Student: The target is a nucleotidyltransferase domain-containing protein: MILTIEEITKKVAPIAKKYNLKEVYLFGSYARGEAREDSDIDLLYVKFDNSMSLTTKYMLLDELEDSLGKKVDLVSLQAFVMNKKVPGTDEILENIEQEREEIYAA

The starting minibinder has 92 residues: QDKKEFKRVKKRIKKRLKERKKKLKELIKKAKEDKKLIKMVKILLNKLQTIYDKVVSNGDGDDEKVIDKHKDIDDSVQAKIRVLEFLIKKLQ

This is the structural model for those sequences.
């Protein structure tokens, strides 16, 4: 089953609010309209403050996967920014910026 | 109750770390003869192994605090895996 962006937004938004996320973006094949039955859902998240505990991050991931019924690749935008000196990071960030869809903002 | 929930989260973390290790081993194969990319993947594998060992050797009780010492490293590792996947796909 391939979810629509509207369905993903409805399922993700209340979870993002519960975990006090600042922003969540959809990117990858779902954002490009190229998702297949076996496609992971690629989510980019932004936290308000410094960090979410590792335990809390994995509780968030479990809730997202349970709600969406799909495997989720949950990626930190802040971590990409911190790794900006790694070759290729600017190019991947530019690609994500062009395709991403905002699905939650606090 | 809390020990049961923590054991579930710990099992999930171990599963995800194993999946990341498997992904990085596949990336070494796809990196072909690019020595710089292979070195980057091997450095990341060592970091993941360190996190995995600490998660596995962490017993019970207040072990959540020990695991949570690695919170920012997990996000950094995942971002680097995405960059490495991108770079290696450009080889082909």
């Amino acid at each position: 089953m391939i979810l629509t962006i509207e369905e993903i937004t409805k399922k993700v938004a209340p979870i993002a609010k519960k975990y006090n996320l600042k922003e969540v973006y959809l990117f990858g094949s779902y954002a490009r309209g190229e998702a297949r039955e076996d496609s992971d859902i690629d989510l980019l998240y932004v936290k308000f403050d410094n960090s979410m505990s590792l335990t809390t991050k994995y509780m968030l991931l479990d809730e997202l996967e349970d709600s969406l019924g799909k495997k989720v690749d949950l990626v930190s935008l802040q971590a990409f920014v911190m790794n900006k000196k790694v070759p290729g990071t600017d190019e991947i960030l530019e690609n994500i910026e062009q395709e991403r869809e905002e699905i939650y903002a606090a | 109750q809390d020990k049961k929930e923590f054991k579930r989260v710990k099992k999930r973390i171990k599963k995800r770390l194993k999946e990341r290790k498997k992904k990085l081993k596949e990336l070494i194969k796809k990196a072909k003869e690019d020595k710089k990319l292979i070195k980057m993947v091997k450095i990341l594998l060592n970091k993941l192994q360190t996190i995995y060992d600490k998660v596995v050797s962490n017993g019970d009780g207040d072990d959540e605090k020990v695991i949570d010492k690695h919170k920012d490293i997990d996000d950094s590792v995942q971002a680097k895996i995405r960059v490495l996947e991108f770079l290696i796909k450009k080889l082909q």

What does the site look like?

Tutor: Binder helix 1 lies against target Tyr58, Leu61 and the acidic Asp62 and Glu65. Helix 3 runs from target Leu54, past charged Lys57 and Asp73, to nonpolar Phe80 and Ile92. All structures and binding effects here are computed estimates that would need confirming by experiment.

Student: What do Lys80Glu and Phe86Leu do to affinity in the first trial?

Tutor: They are predicted to leave it about the same, so the start remains the parent sequence, our running best. In helix 3, Glu80 only grazes target Asn83, where lysine packed, while Leu86 keeps the contacts with target Glu91 and Ile92.

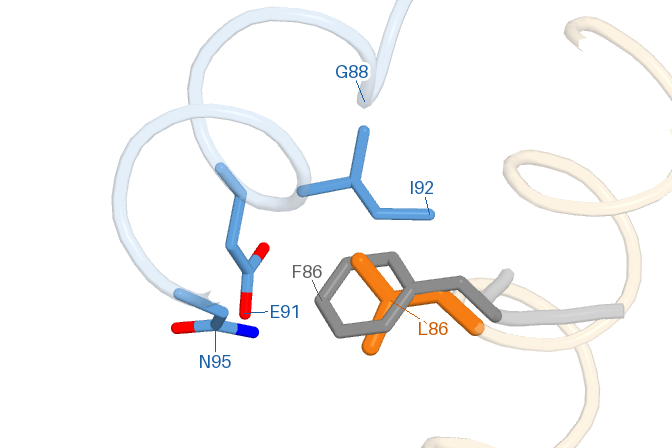
Phe86Leu near target Glu91 and Ile92, with the old side chain gray, the new one orange and target residues blue. Each close-up shows one of several predicted models, with close polar atoms joined by dashes; the text follows the consensus of the predictions, so the two can differ.

Student: Is Val83Thr expected to enhance or reduce affinity?

Tutor: It is expected to enhance it, and it joins the parent sequence. Valine touches target Phe80, Gly88 and Thr89; the similarly sized, more polar threonine keeps only Gly88. Binder Met40 gains target Pro87, but other contacts disappear, leaving the reason unclear.

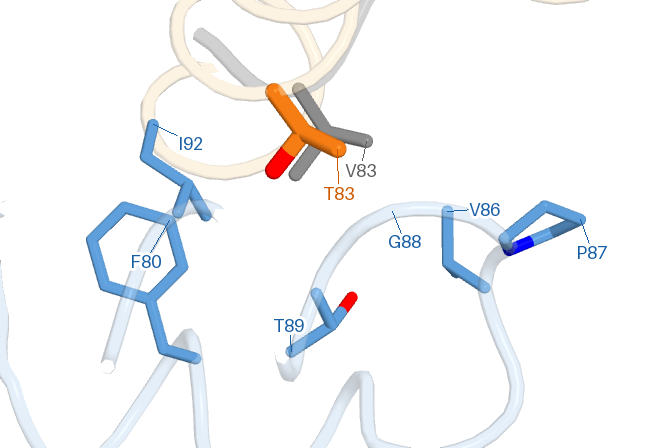
Val83Thr near target Phe80, Gly88 and Thr89.

Student: Do Glu19Gln, Asp68Arg and Phe86Ile improve binding?

Tutor: No, predicted binding worsens. Gln19 loses the salt bridge to target Lys71, Arg68 loses the hydrogen bond to the target's Leu54 backbone, and Ile86 keeps target Ile92 but lets go of Glu91 and Asn95. Any of these could contribute.

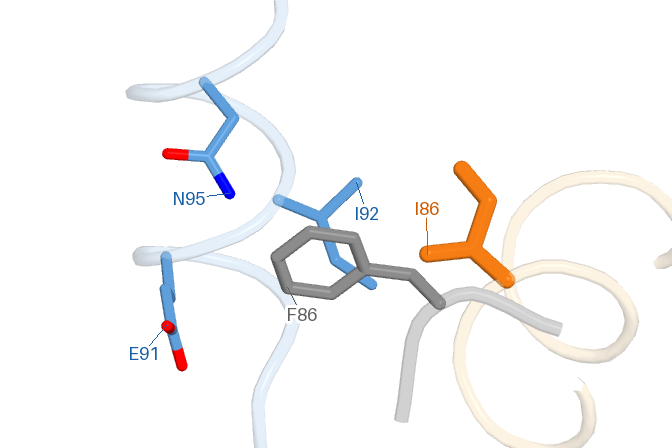
Phe86Ile near target Glu91, Ile92 and Asn95.

Student: Is binding lower or higher after Arg12Phe?

Tutor: Neither; it is modelled as essentially the same. This helix 1 position trades salt bridges with target Asp62 and Glu65 for ring packing against target Tyr58, Leu61 and Asp62, apparently an even exchange.

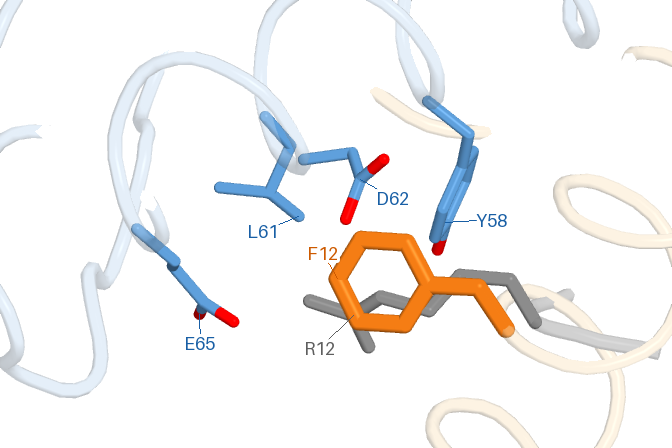
Arg12Phe near target Tyr58, Leu61, Asp62 and Glu65.

Student: Briefly: Arg82Met and binding?

Tutor: It impairs predicted binding. From helix 3, Arg82 pairs with target Asp42 and Asp73. Methionine instead rests against target Val75 and Phe80, which probably cannot repay leaving two carboxylates without their positive partner.

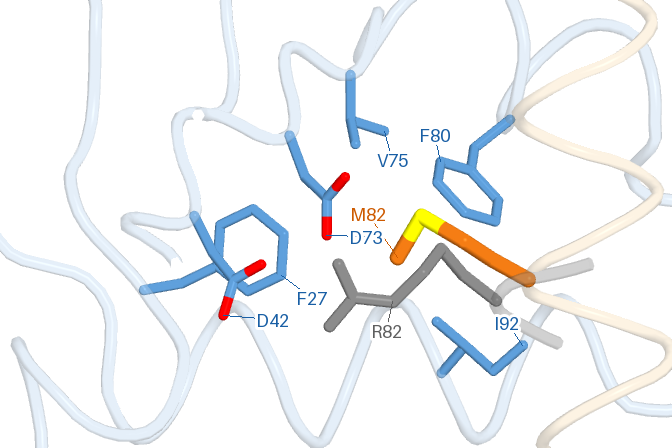
Arg82Met near target Asp42, Asp73, Val75 and Phe80.

Student: Is binding lost with Arg16Lys and Gln78Val?

Tutor: No, it is predicted to be preserved, and the parent sequence stands. Hydrogen bonds to target Tyr58 and Asp73 go, but Lys16 still touches that tyrosine and Val78 meets target Val75. A new hydrogen bond from binder Arg20 to the tyrosine may help compensate.

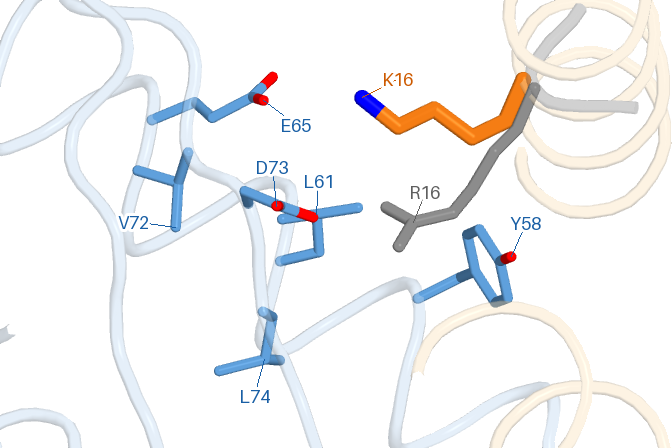
Arg16Lys near target Tyr58, Leu61 and Glu65.

Student: What do Asp75Val and Ala79Lys do to affinity?

Tutor: They sharply reduce predicted affinity, and the binder cannot be placed reliably. Valine cannot make Asp75's polar bonds to target Tyr45 and Lys57, and lysine may crowd the spot where binder Ala79 meets target Ala79 and Phe80.

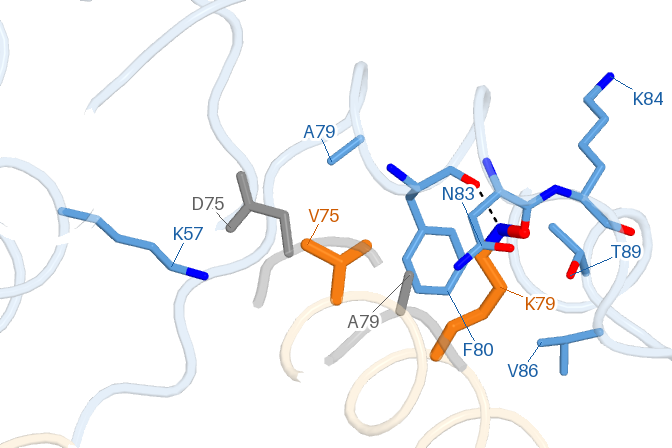
Asp75Val and Ala79Lys near target Lys57, Ala79 and Phe80.

Student: Are Asp75Glu and Lys80Arg expected to enhance or reduce affinity?

Tutor: They are expected to enhance it, and both are kept. Glu75 retains the hydrogen bond to target Tyr45 and moves its salt bridge from target Lys57 to Lys47. Arg80 touches target Val86 as well as Asn83. Longer reach with unchanged charge may help at either position.

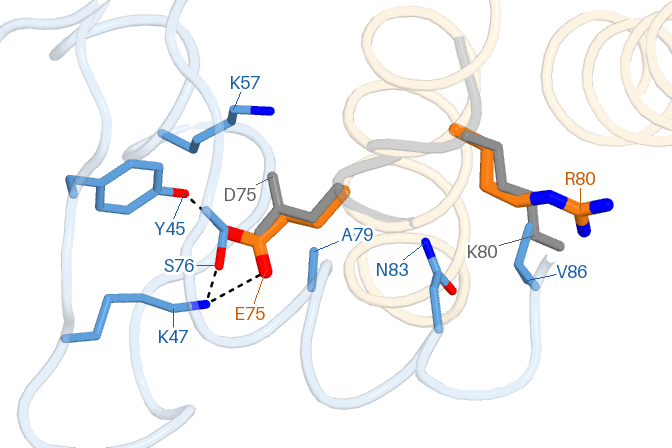
Asp75Glu and Lys80Arg near target Tyr45, Lys47, Asn83 and Val86.

Student: Do Glu64Leu and Asp72Tyr improve binding?

Tutor: No, computed binding gets worse. These helix 3 positions lose hydrogen bonds to target Thr55 and Asn50, respectively. Leucine merely brushes the threonine and tyrosine leans on the asparagine, seemingly poor replacements beside polar partners.

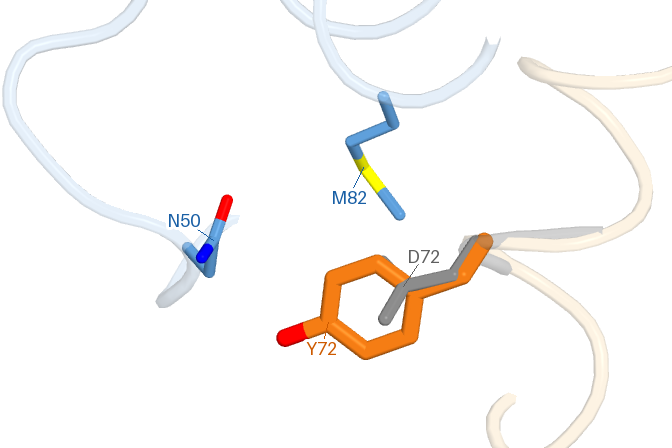
Asp72Tyr near target Asn50 and Met82.

Student: Is binding lower or higher after Arg16Ile, Ser76Thr and Thr83Phe?

Tutor: Much lower, by prediction. Ile16 forfeits salt bridges to target Asp62 and Glu65, and Thr76 loses hydrogen bonding to target Asn83. Phe83 adds contact with target Val86 and Pro87 but may be too bulky for that loop. The trial cannot separate these effects.

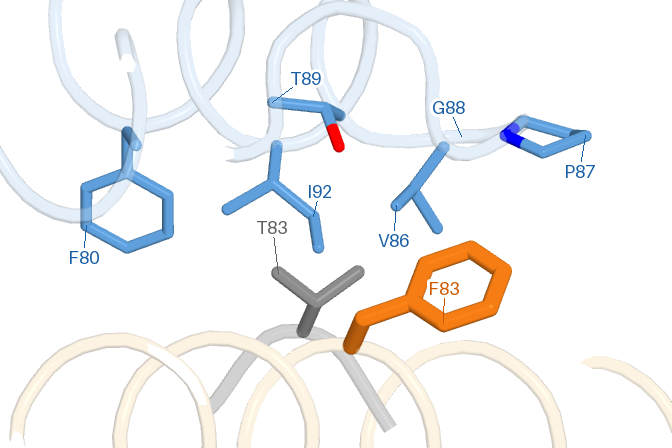
Thr83Phe near target Val86, Pro87, Gly88 and Ile92.

Student: Briefly: Val9Phe, Asp72Leu, Glu75Leu and binding?

Tutor: They severely impair predicted binding, with no dependable bound arrangement. The leucines cannot reproduce the acids' bonds to target Asn50, Tyr45 and Lys47, and phenylalanine may not fit where Val9, in helix 1, meets target Thr55.

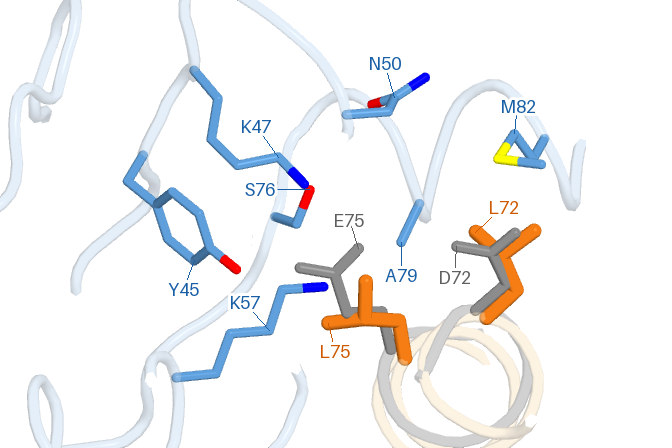
Asp72Leu and Glu75Leu near target Tyr45, Lys47 and Asn50.

Student: Is binding lost with Arg12Phe, Arg16Lys and Lys71Leu?

Tutor: No, a gain is predicted, and all three enter the parent sequence. Phe12 and Lys16 lie against target Tyr58 and Leu61, with the lysine keeping a salt bridge to target Glu65. In helix 3, Leu71 exchanges hydrogen bonds to the target backbone for broad packing that includes target Met52, Leu54 and Lys57. The first two substitutions appeared in neutral trials, which suggests Leu71 matters, though it is not tested alone.

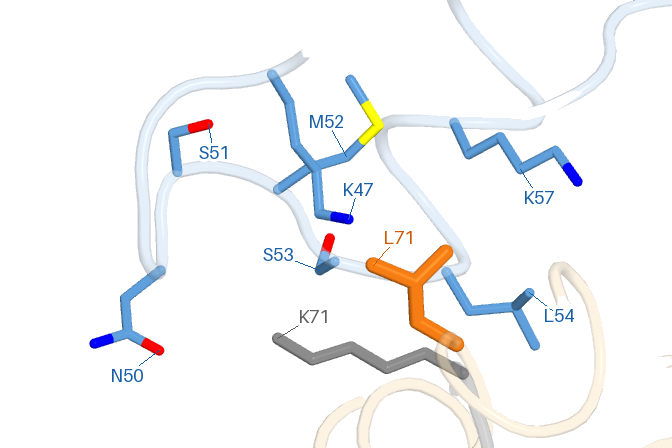
Lys71Leu near target Met52, Ser53, Leu54 and Lys57.

Student: What does Glu64Ile do to affinity?

Tutor: It leaves predicted affinity about level and is not kept. Isoleucine settles against target Thr55, which glutamate now scarcely reaches, but that contact seems to add little.

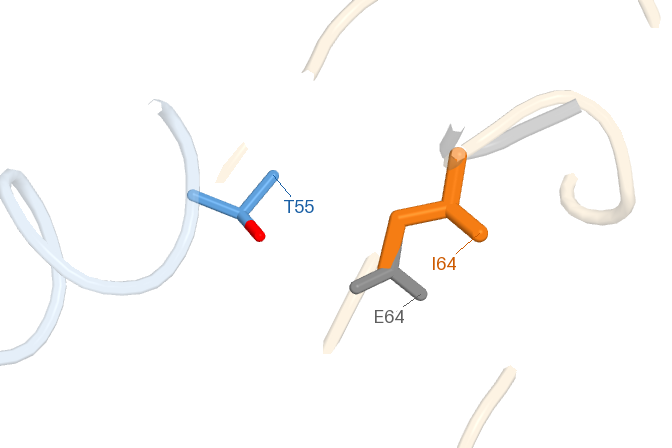
Glu64Ile near target Thr55.

Student: Are Lys16Tyr, Ile67Leu, Ala79Tyr and Phe86Lys expected to enhance or reduce affinity?

Tutor: They are expected to reduce it greatly, and the binder shifts. Tyr16 loses the salt bridge to target Glu65, Lys86 leaves the patch around target Ile92, and position 67 still only skims target Leu54. Tyr79 reaches target Phe27, Phe80 and Ile92, but its bulk may displace the helix.

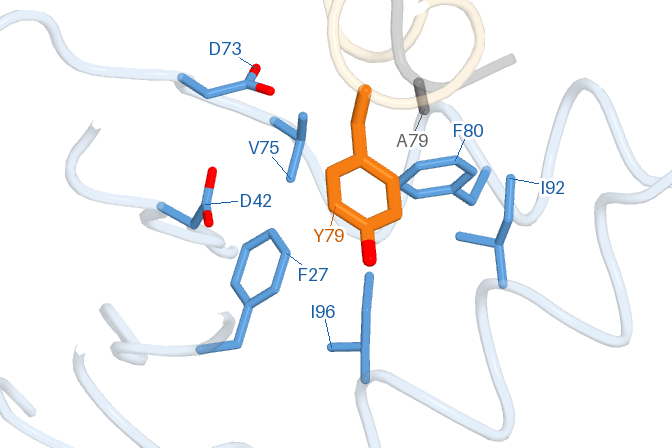
Ala79Tyr near target Phe27, Phe80 and Ile92, with the old binder overlaid on the new pose.

Student: Do Ile13Val, Glu64Ile, Ile67Phe and Ile81Ser improve binding?

Tutor: Yes, in the prediction, and all four carry forward. Phe67 sits against target Leu54 and Thr55, where isoleucine made only glancing contact. Val13 keeps target Tyr58, Ile64 grazes target Thr55, and position 81 still has no lasting target contact. The ring is a plausible contributor, but is not isolated.

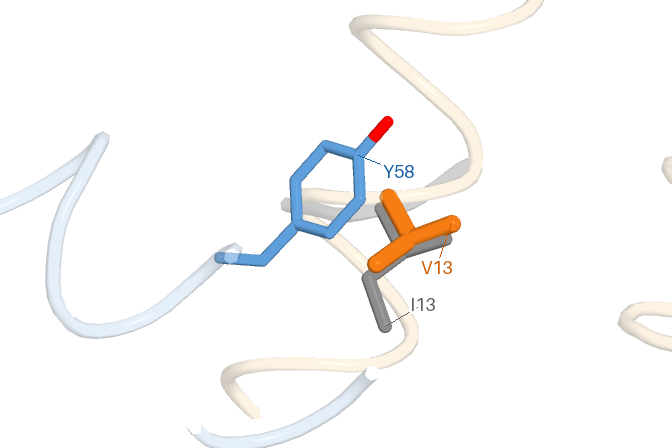
Ile13Val near target Tyr58.

Student: Is binding lower or higher after Lys15Arg?

Tutor: Neither; computed binding is essentially unchanged, so lysine stays. Neither side chain steadily engages the target from this helix 1 position.

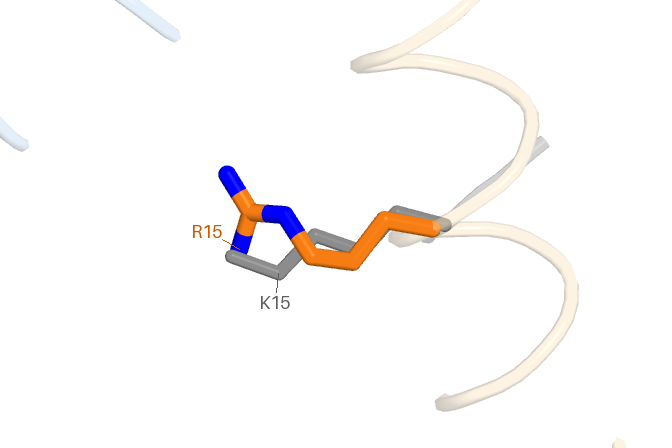
Lys15Arg, with no target residue close enough to draw.

Student: Briefly: Phe67Ile, Asp74Glu, Arg80Lys, Thr83Val and binding?

Tutor: They impair predicted binding. Ile67 gives up the ring's packing against target Leu54 and Thr55, while Glu74 and Lys80 keep their predecessors' partners. Val83 regains target Phe80 and Thr89 but loses Ile92. Three of these reverse substitutions from favorable trials, which may explain the decline.

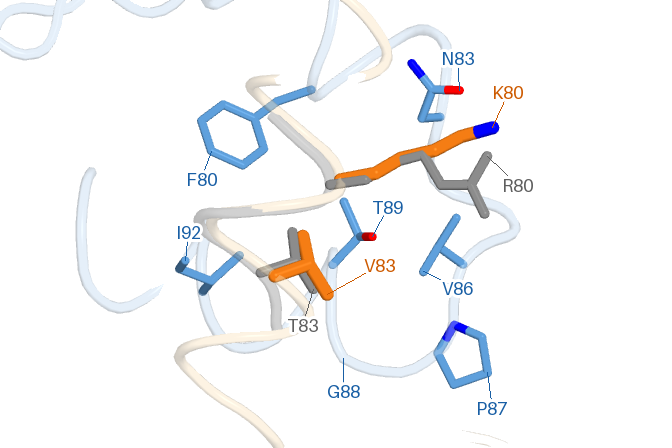
Thr83Val and Arg80Lys near target Phe80, Asn83, Val86 and Gly88.

Student: Which design is best overall?

Tutor: It carries Arg12Phe, Ile13Val, Arg16Lys, Glu64Ile, Ile67Phe, Lys71Leu, Asp75Glu, Lys80Arg, Ile81Ser and Val83Thr, and is predicted to bind far better than the start: QDKKEFKRVKKFVKKKLKERKKKLKELIKKAKEDKKLIKMVKILLNKLQTIYDKVVSNGDGDDIKVFDKHLDIDESVQARSRTLEFLIKKLQ

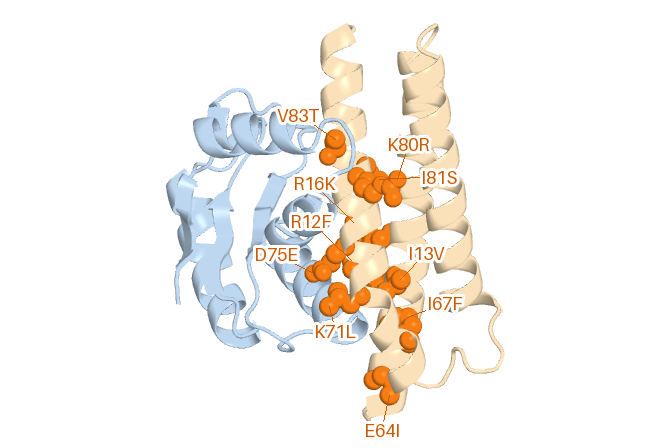
The final complex, with the target pale blue, the binder pale orange and side chains that differ from the start as orange spheres.

Student: What does this target want from a binder?

Tutor: The predictions favor nonpolar packing around target Leu54 and Tyr58, supplied by binder Phe12, Phe67 and Leu71, with a positive residue at 16 facing target Glu65. Along helix 3, they favor matched polar partners: Asp68 for target Thr55, Asp74 for target Lys57, Glu75 for target Tyr45 and Lys47, and Arg82 for target Asp42 and Asp73. They also favor small residues at 79 and 83, particularly threonine at 83, arginine at 80, and a large nonpolar residue at 86.

They disfavor removing the charge at 82. Nonpolar replacements at 75 and bulk at 79 or 83 also look risky, although that evidence comes from combined substitutions.